# Mutating a nanobody against a DUF7716 protein

The target is a DUF7716 domain-containing protein from Rhodobacterales.

Target sequence: MIDTTLGDIMENLDRFSWKDWVFIQIEEKISSSSRCLVIDTNEAELGSDNFTPLAAERLGMKEFLSIQDLQGVLKYLAHYQTNASTAAKCAAATYYFEYDAFMPSEMLNRAGFAGGSNS

Starting nanobody, numbered sequentially along the chain: EVQLQASGGGLVQAGGSLRLSCAASRSISGLLYLGWYRQAPGKQRELVASISRPRGPNYPDSVKGRFAISRDNAENTVYLQMNSLKPEDTAVYYCNTIDKYYNSFWGQGTQVTVSS

Predicted structure:
Amino acid sequence: MIDTTLGDIMENLDRFSWKDWVFIQIEEKISSSSRCLVIDTNEAELGSDNFTPLAAERLGMKEFLSIQDLQGVLKYLAHYQTNASTAAKCAAATYYFEYDAFMPSEMLNRAGFAGGSNS
Amino acid sequence: EVQLQASGGGLVQAGGSLRLSCAASRSISGLLYLGWYRQAPGKQRELVASISRPRGPNYPDSVKGRFAISRDNAENTVYLQMNSLKPEDTAVYYCNTIDKYYNSFWGQGTQVTVSS
Repeated sequence: MIDTTLGDIMENLDRFSWKDWVFIQIEEKISSSSRCLVIDTNEAELGSDNFTPLAAERLGMKEFLSIQDLQGVLKYLAHYQTNASTAAKCAAATYYFEYDAFMPSEMLNRAGFAGGSNS
Repeated sequence: EVQLQASGGGLVQAGGSLRLSCAASRSISGLLYLGWYRQAPGKQRELVASISRPRGPNYPDSVKGRFAISRDNAENTVYLQMNSLKPEDTAVYYCNTIDKYYNSFWGQGTQVTVSS
């Protein structure tokens, strides 16, 4: 179990196992400073809902995305921006969580993210 | 909001089988959790099978190897196959879902009665 921030996760995805899941306060505005737990859910003790890992439940955290999901988000983002900012990476992850779809390139360009590649 | 309708209960002799169905009013492919619970008279509601995105099917020891949860995303239906039924499996069975915002929805119960 790793206790860190969303920004740290998005900048260091290669340090996490693809099968692990990220837990976060979904009721709060999600940003690069949002606290996260990264949990191997296959081995985690479950909380009272028979679903959420006990460690996440104790912190009022809920399921966000898997590391594998986040790897896909960054792979898609890199198609359009080679130097995406941490904020852009977190925004792309949050969009994927909300819409079950990758953030469109036009939203990426309007947000003024670093790099500016439109390929 | 998800509306759930459980069906397929009935009377069966010990050793028999039943398949319960839980039909959802909308797509189940985006739900975080699909579960079956049961409540016998005078007892608390207990989990008997679940599926979640981070985990495959999960069962308590009391039913493991006898019960199997599955889903059909095209039909928006969750199933519970119950084999080798015992009188102690007699209960009202309920289905439950949790969406990605952690809203919980429950179906109406379906009675399962296992005679000895």

All the structures and binding effects described here are computed predictions, not measurements.

Trial 1. The first mutation is Y to G at position 33, in the nanobody's CDR1 loop, where the tyrosine rests against target F51. The variant is predicted to behave as a weaker binder, so the starting design remains the current lead. Glycine hardly reaches F51, and binder L32 and Y102 lose their hold on it too. Binder S50 and I98 gain contact with that ring, but apparently cannot replace the missing aromatic surface.

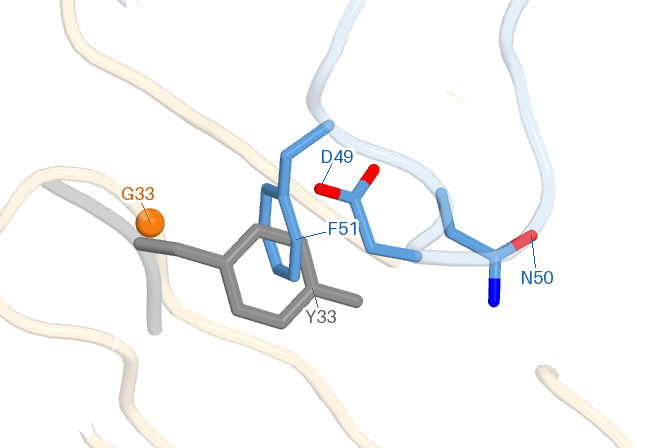
Y to G at position 33, with the old side chain in gray, the new residue in orange, and target D49, N50 and F51 in blue. Only one of the repeated predictions is pictured each time, with dashes for its possible hydrogen bonds; the discussion ignores those that don't recur across predictions.

Trial 2. Two mutations come together: Y to F at position 33, beside target F51, and P to G at position 54, in CDR2, where proline touches target W21, T41 and E63. Against the current lead, the pair wins on predicted binding, and both are carried forward. F33 still meets F51, G54 keeps only the backbone hydrogen bond to T41, and binder framework residue Y37 gains a hydrogen bond to target N50. Dropping the hydroxyl may suit a greasy contact, or glycine may relax the loop, but neither mutation can be credited alone.

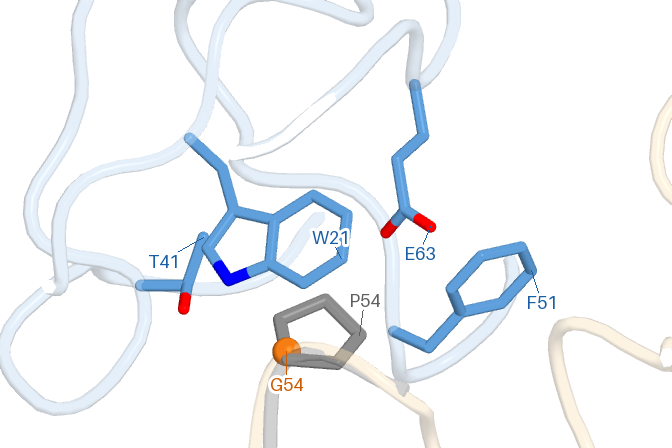
P to G at position 54, with target W21, T41, F51 and E63.

Trial 3. Next is R to W at position 53, in CDR2. The arginine lies against target W21 and forms a salt bridge with target E63. Under this mutation, predicted affinity moves sharply downward, and the lead keeps R53. The variant has no reliable bound position from which to read contacts. Plausibly, a rigid, uncharged indole can neither pair with E63 as arginine does nor fit the same space.

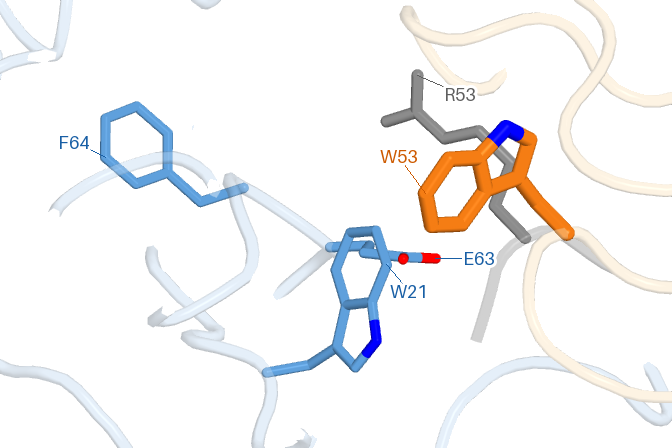
R to W at position 53, with target W21, E63 and F64.

Trial 4. In CDR3, the mutation is Y to D at position 102. The tyrosine touches target F51, K62 and E63, and hydrogen bonds to target T52 and the E63 backbone. The variant's computed affinity sinks far below that of the current lead, which stands. No convincing complex emerges. Aspartate is probably too short to span these partners, and it would bring a negative charge near E63.

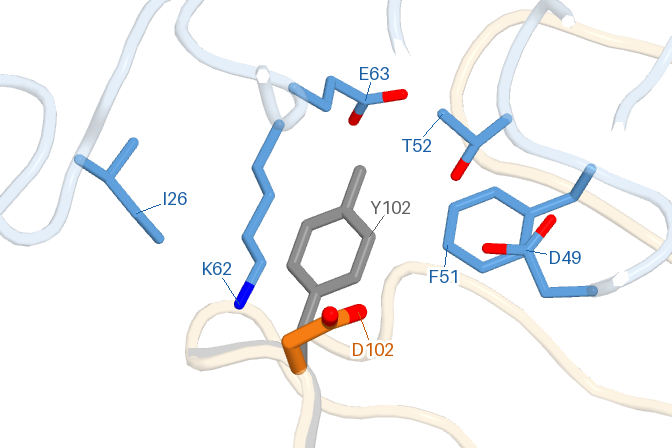
Y to D at position 102, overlaid on the earlier design's pose, with target F51, T52, K62 and E63.

Trial 5. The mutation R to S at position 53 puts a small polar residue where arginine meets target W21 and E63. With serine in place, the binder is predicted to underperform the current lead, so arginine stays. Serine hydrogen bonds to E63 but gives up W21, and neighboring binder G54 loses its bond to target T41. A neutral hydrogen bond seems only a partial substitute for arginine's charge and long chain.

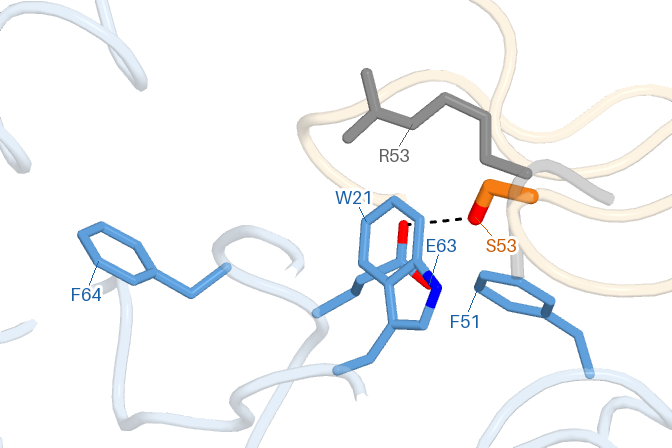
R to S at position 53, with target W21, F51, E63 and F64.

Trial 6. The mutation I to V at position 98 trims one carbon from a CDR3 side chain that touches target F51. This variant behaves as an improved binder in the predictions and becomes the current lead. Valine keeps the F51 contact, while binder S52 loses its own. Binder R55 newly touches target N42 and hydrogen bonds to the backbone of target A44. The smaller side chain may let the loops settle differently around F51.

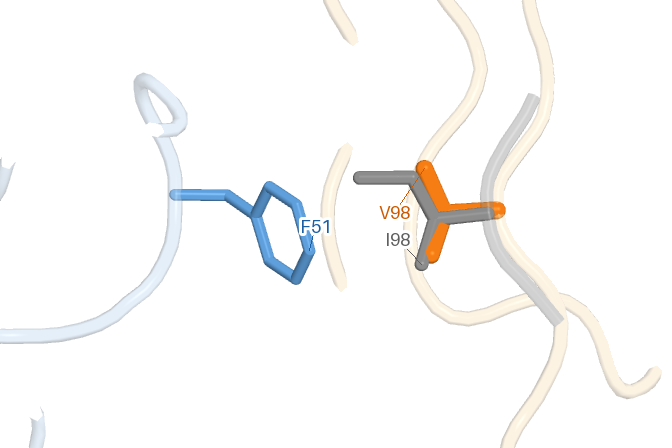
I to V at position 98, with target F51.

Trial 7. The mutation F to I at position 33 exchanges the ring lying against target F51 for a branched aliphatic group. Against the current lead, it loses heavily on predicted binding and is dropped. Isoleucine still touches F51, but binder Y37 loses its bond to target N50, and binder R55 leaves target N42. Hydrophobicity alone appears insufficient here, perhaps because a flat ring sets a better spacing between the proteins.

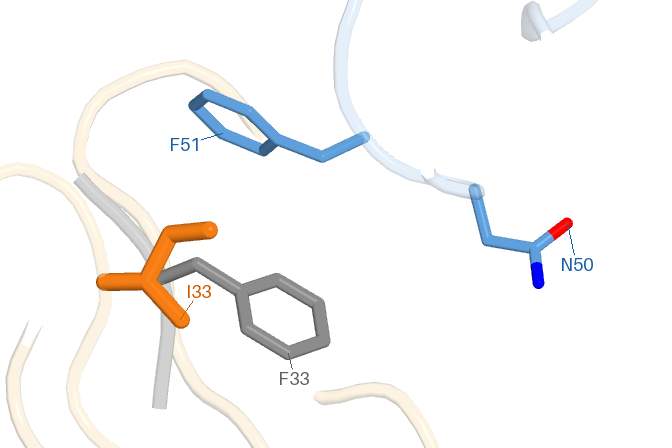
F to I at position 33, with target N50 and F51.

Trial 8. Next door in CDR1 comes L to I at position 32, where leucine contacts target F51 and E63. Under this mutation, modelled affinity moves upward, and I32 joins the lead. Isoleucine keeps both partners, and binder Y102 sits more consistently against E63. Moving the branch closer to the backbone may refine the local fit, though such similar contacts explain little of the gain.

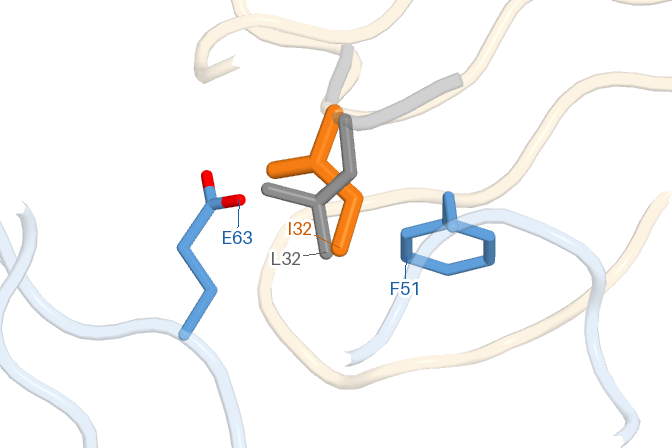
L to I at position 32, with target F51 and E63.

Trial 9. The mutation R to G at position 53 removes the side chain that spans target W21 and E63. The variant's expected affinity falls far below the current lead's, and R53 is retained. Glycine only grazes W21, the salt bridge disappears, and binder Y102 loses its hydrogen bond to target T52. Unlike serine, glycine offers E63 no side-chain partner, which may explain the steeper loss.

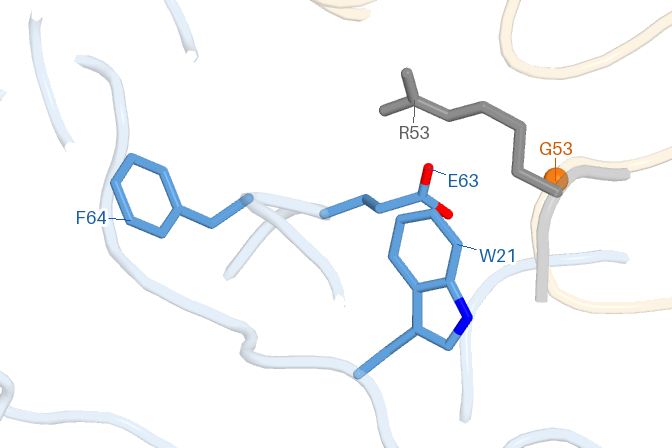
R to G at position 53, with target W21, E63 and F64.

Trial 10. The mutation P to I at position 57 alters a CDR2 residue that makes no lasting contact with the target. With isoleucine in place, the design is predicted to outbind the current lead, and it takes over. I57 has no regular target partner either, but nearby R55 now leans on target T41 and gives up its bond to the backbone of target A44. The benefit is probably indirect, as removing proline's backbone constraint could let the loop adjust.

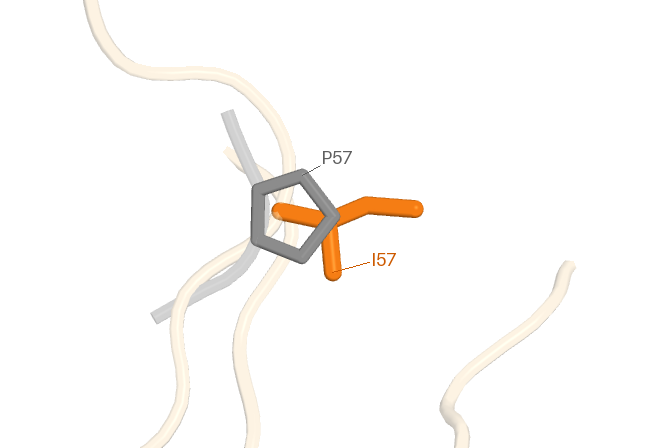
P to I at position 57, with no target residue close enough to be drawn.

Trial 11. In CDR3, the mutation is K to Y at position 100. The lysine hydrogen bonds to the backbones of target F97 and E98 and forms a salt bridge with the target's D100. The variant is modelled as a severely compromised binder and is set aside. It cannot be placed on the target with any certainty. Backbone oxygens beside a carboxylate make a natural site for lysine's positive tip, which a neutral ring is unlikely to satisfy.

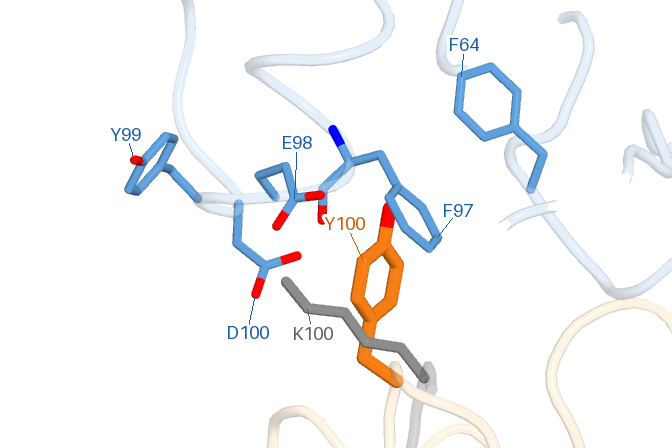
K to Y at position 100, overlaid on the earlier design's pose, with target F97, E98, Y99 and D100.

Trial 12. The mutation R to Y at position 55 replaces a CDR2 arginine that touches target T41 and L46 and hydrogen bonds to the T41 backbone. Against the current lead, it roughly ties on predicted binding, so R55 stays. Tyrosine still touches both residues, reaches target F51 and P53, and bonds to the backbone of target A44 instead. Binder F33 also gains contact with target N50. This site seems to accept either large side chain, since each combines packing surface with a hydrogen bond donor.

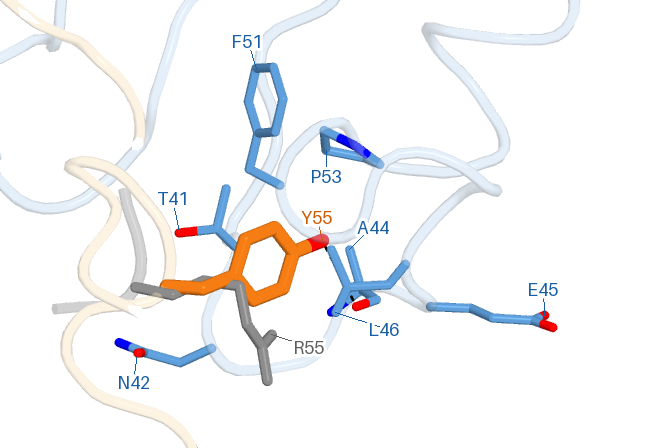
R to Y at position 55, with target T41, A44, L46, F51 and P53.

Trial 13. This trial pairs F to A at position 33, facing target F51, with R to S at position 55, facing target T41 and L46. Under the two mutations, computed affinity drops steeply, and neither is kept. A33 still touches F51. S55 retains L46 and bonds to the F51 backbone, but loses T41. Shrinking both side chains probably sacrifices too much packing surface, although their shares of the loss cannot be separated.

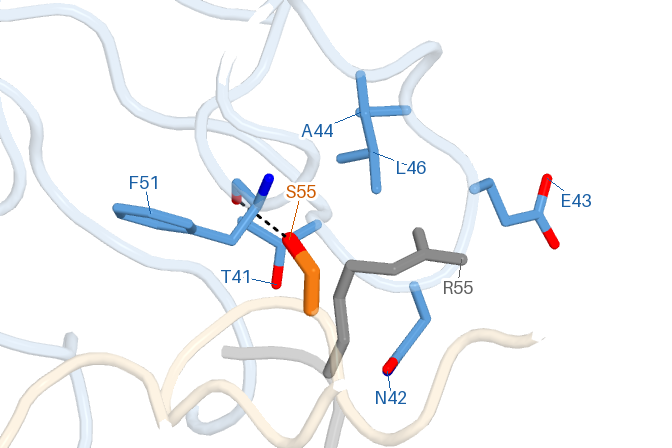
R to S at position 55, with target T41, N42, A44, L46 and F51.

Trial 14. The mutation G to R at position 54 adds a long, charged side chain where glycine's backbone hydrogen bonds to target T41. The variant's predicted affinity sinks far below the current lead's, so glycine remains. No trustworthy binding arrangement is found. Arginine may be too bulky for the space by target W21 and T41 that once held a compact proline.

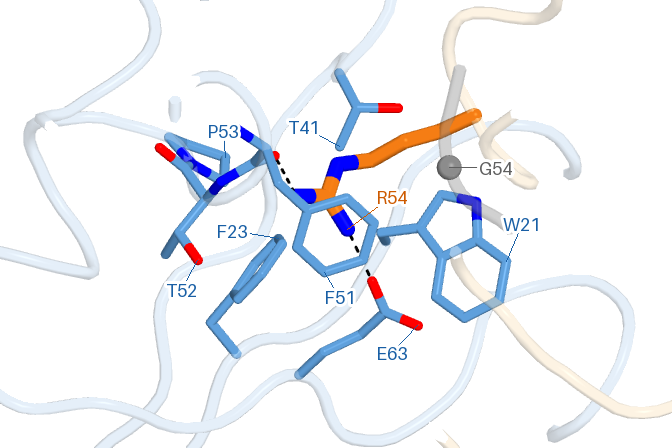
G to R at position 54, with target W21, F23, T41, F51 and E63.

Trial 15. At the same site, G to A at position 54 adds a methyl group beside the backbone bond to target T41. With alanine in place, the binder is expected to roughly match the current lead, which is unchanged. Alanine preserves that bond and touches target W21 and T41. Among other gains, binder R53 bonds to the backbone of target F64, and binder Y101 meets target F97. There seems to be room for a methyl, though the added contacts bring no clear predicted benefit.

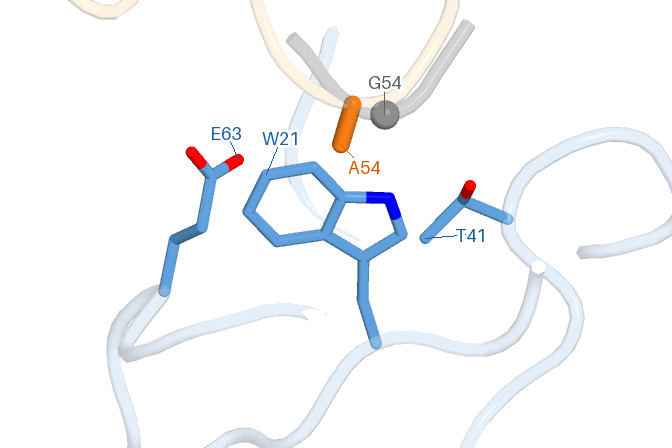
G to A at position 54, with target W21, T41 and E63.

Trial 16. The mutation F to M at position 33 offers target F51 a flexible chain in place of a ring. The variant behaves as a poorer binder in the predictions, and the lead keeps F33. Methionine maintains the F51 contact, while binder R55 shifts from packing against target T41 toward target N42 and A44. As with isoleucine, touching F51 apparently counts for less than meeting it with an aromatic ring.

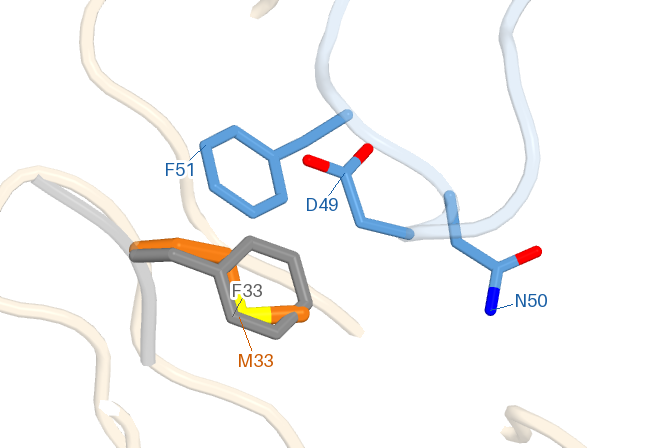
F to M at position 33, with target D49, N50 and F51.

Trial 17. The mutation Y to I at position 102 replaces the tyrosine that lies against target F51, K62 and E63 and bonds to target T52 and the E63 backbone. Against the current lead, it loses by a wide margin on predicted binding and is not adopted. Where this variant would sit is unclear. Isoleucine is hydrophobic and aspartate polar, yet neither substitutes, suggesting that the site needs tyrosine's combination of reach, ring and hydroxyl.

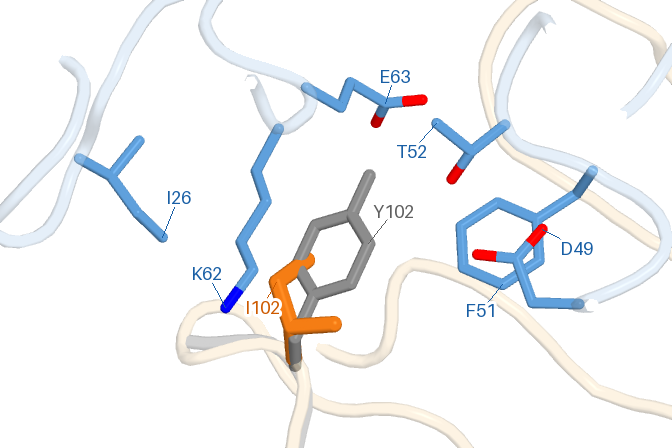
Y to I at position 102, overlaid on the earlier design's pose, with target F51, T52, K62 and E63.

The best design overall is the lead from trial 10, which has a confidently modelled interface and is predicted to bind far better than the start. It carries L to I at position 32, Y to F at position 33, P to G at position 54, P to I at position 57, and I to V at position 98.

Final sequence: EVQLQASGGGLVQAGGSLRLSCAASRSISGLIFLGWYRQAPGKQRELVASISRGRGINYPDSVKGRFAISRDNAENTVYLQMNSLKPEDTAVYYCNTVDKYYNSFWGQGTQVTVSS

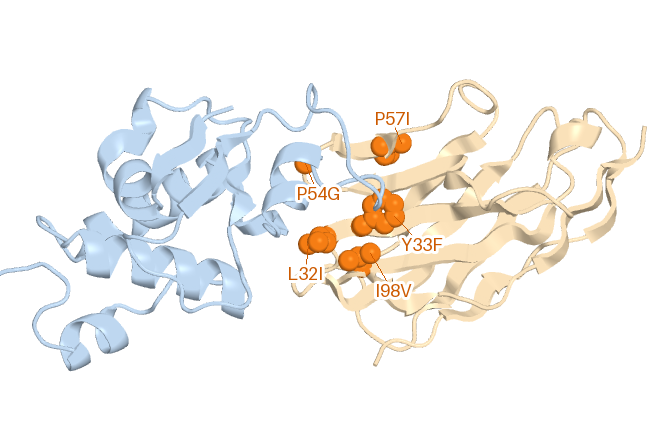
The whole final complex, with the target in pale blue, the binder in pale orange, and side chains that differ from the start as orange spheres.

Against this target, the predictions favor a closely fitted hydrophobic cluster around target F51, built from binder I32, F33, V98 and Y102. Shape matters within it: isoleucine is preferred to leucine at 32, valine to isoleucine at 98, and an aromatic ring to the alternatives tried at 33. Alongside, framework residues Y37 and L47 meet target N50.

Around that cluster, the predictions favor keeping three binder anchors. Y102 supplies both packing and hydrogen bonds. K100 gives a positive charge to target D100 and the nearby backbone, while its neighbor Y101 bonds to target E98. R53 lies against target W21, and its salt bridge to target E63 appears in earlier leads, though not clearly in the final model.

Elsewhere in CDR2, they favor a small glycine or alanine at 54 that bonds through its backbone to target T41, a large hydrogen bond donor such as arginine or tyrosine at 55, and isoleucine over proline at 57. They argue against adding bulk at 54, removing the ring at 33 or 102, and replacing the positive side chain at 53 or 100.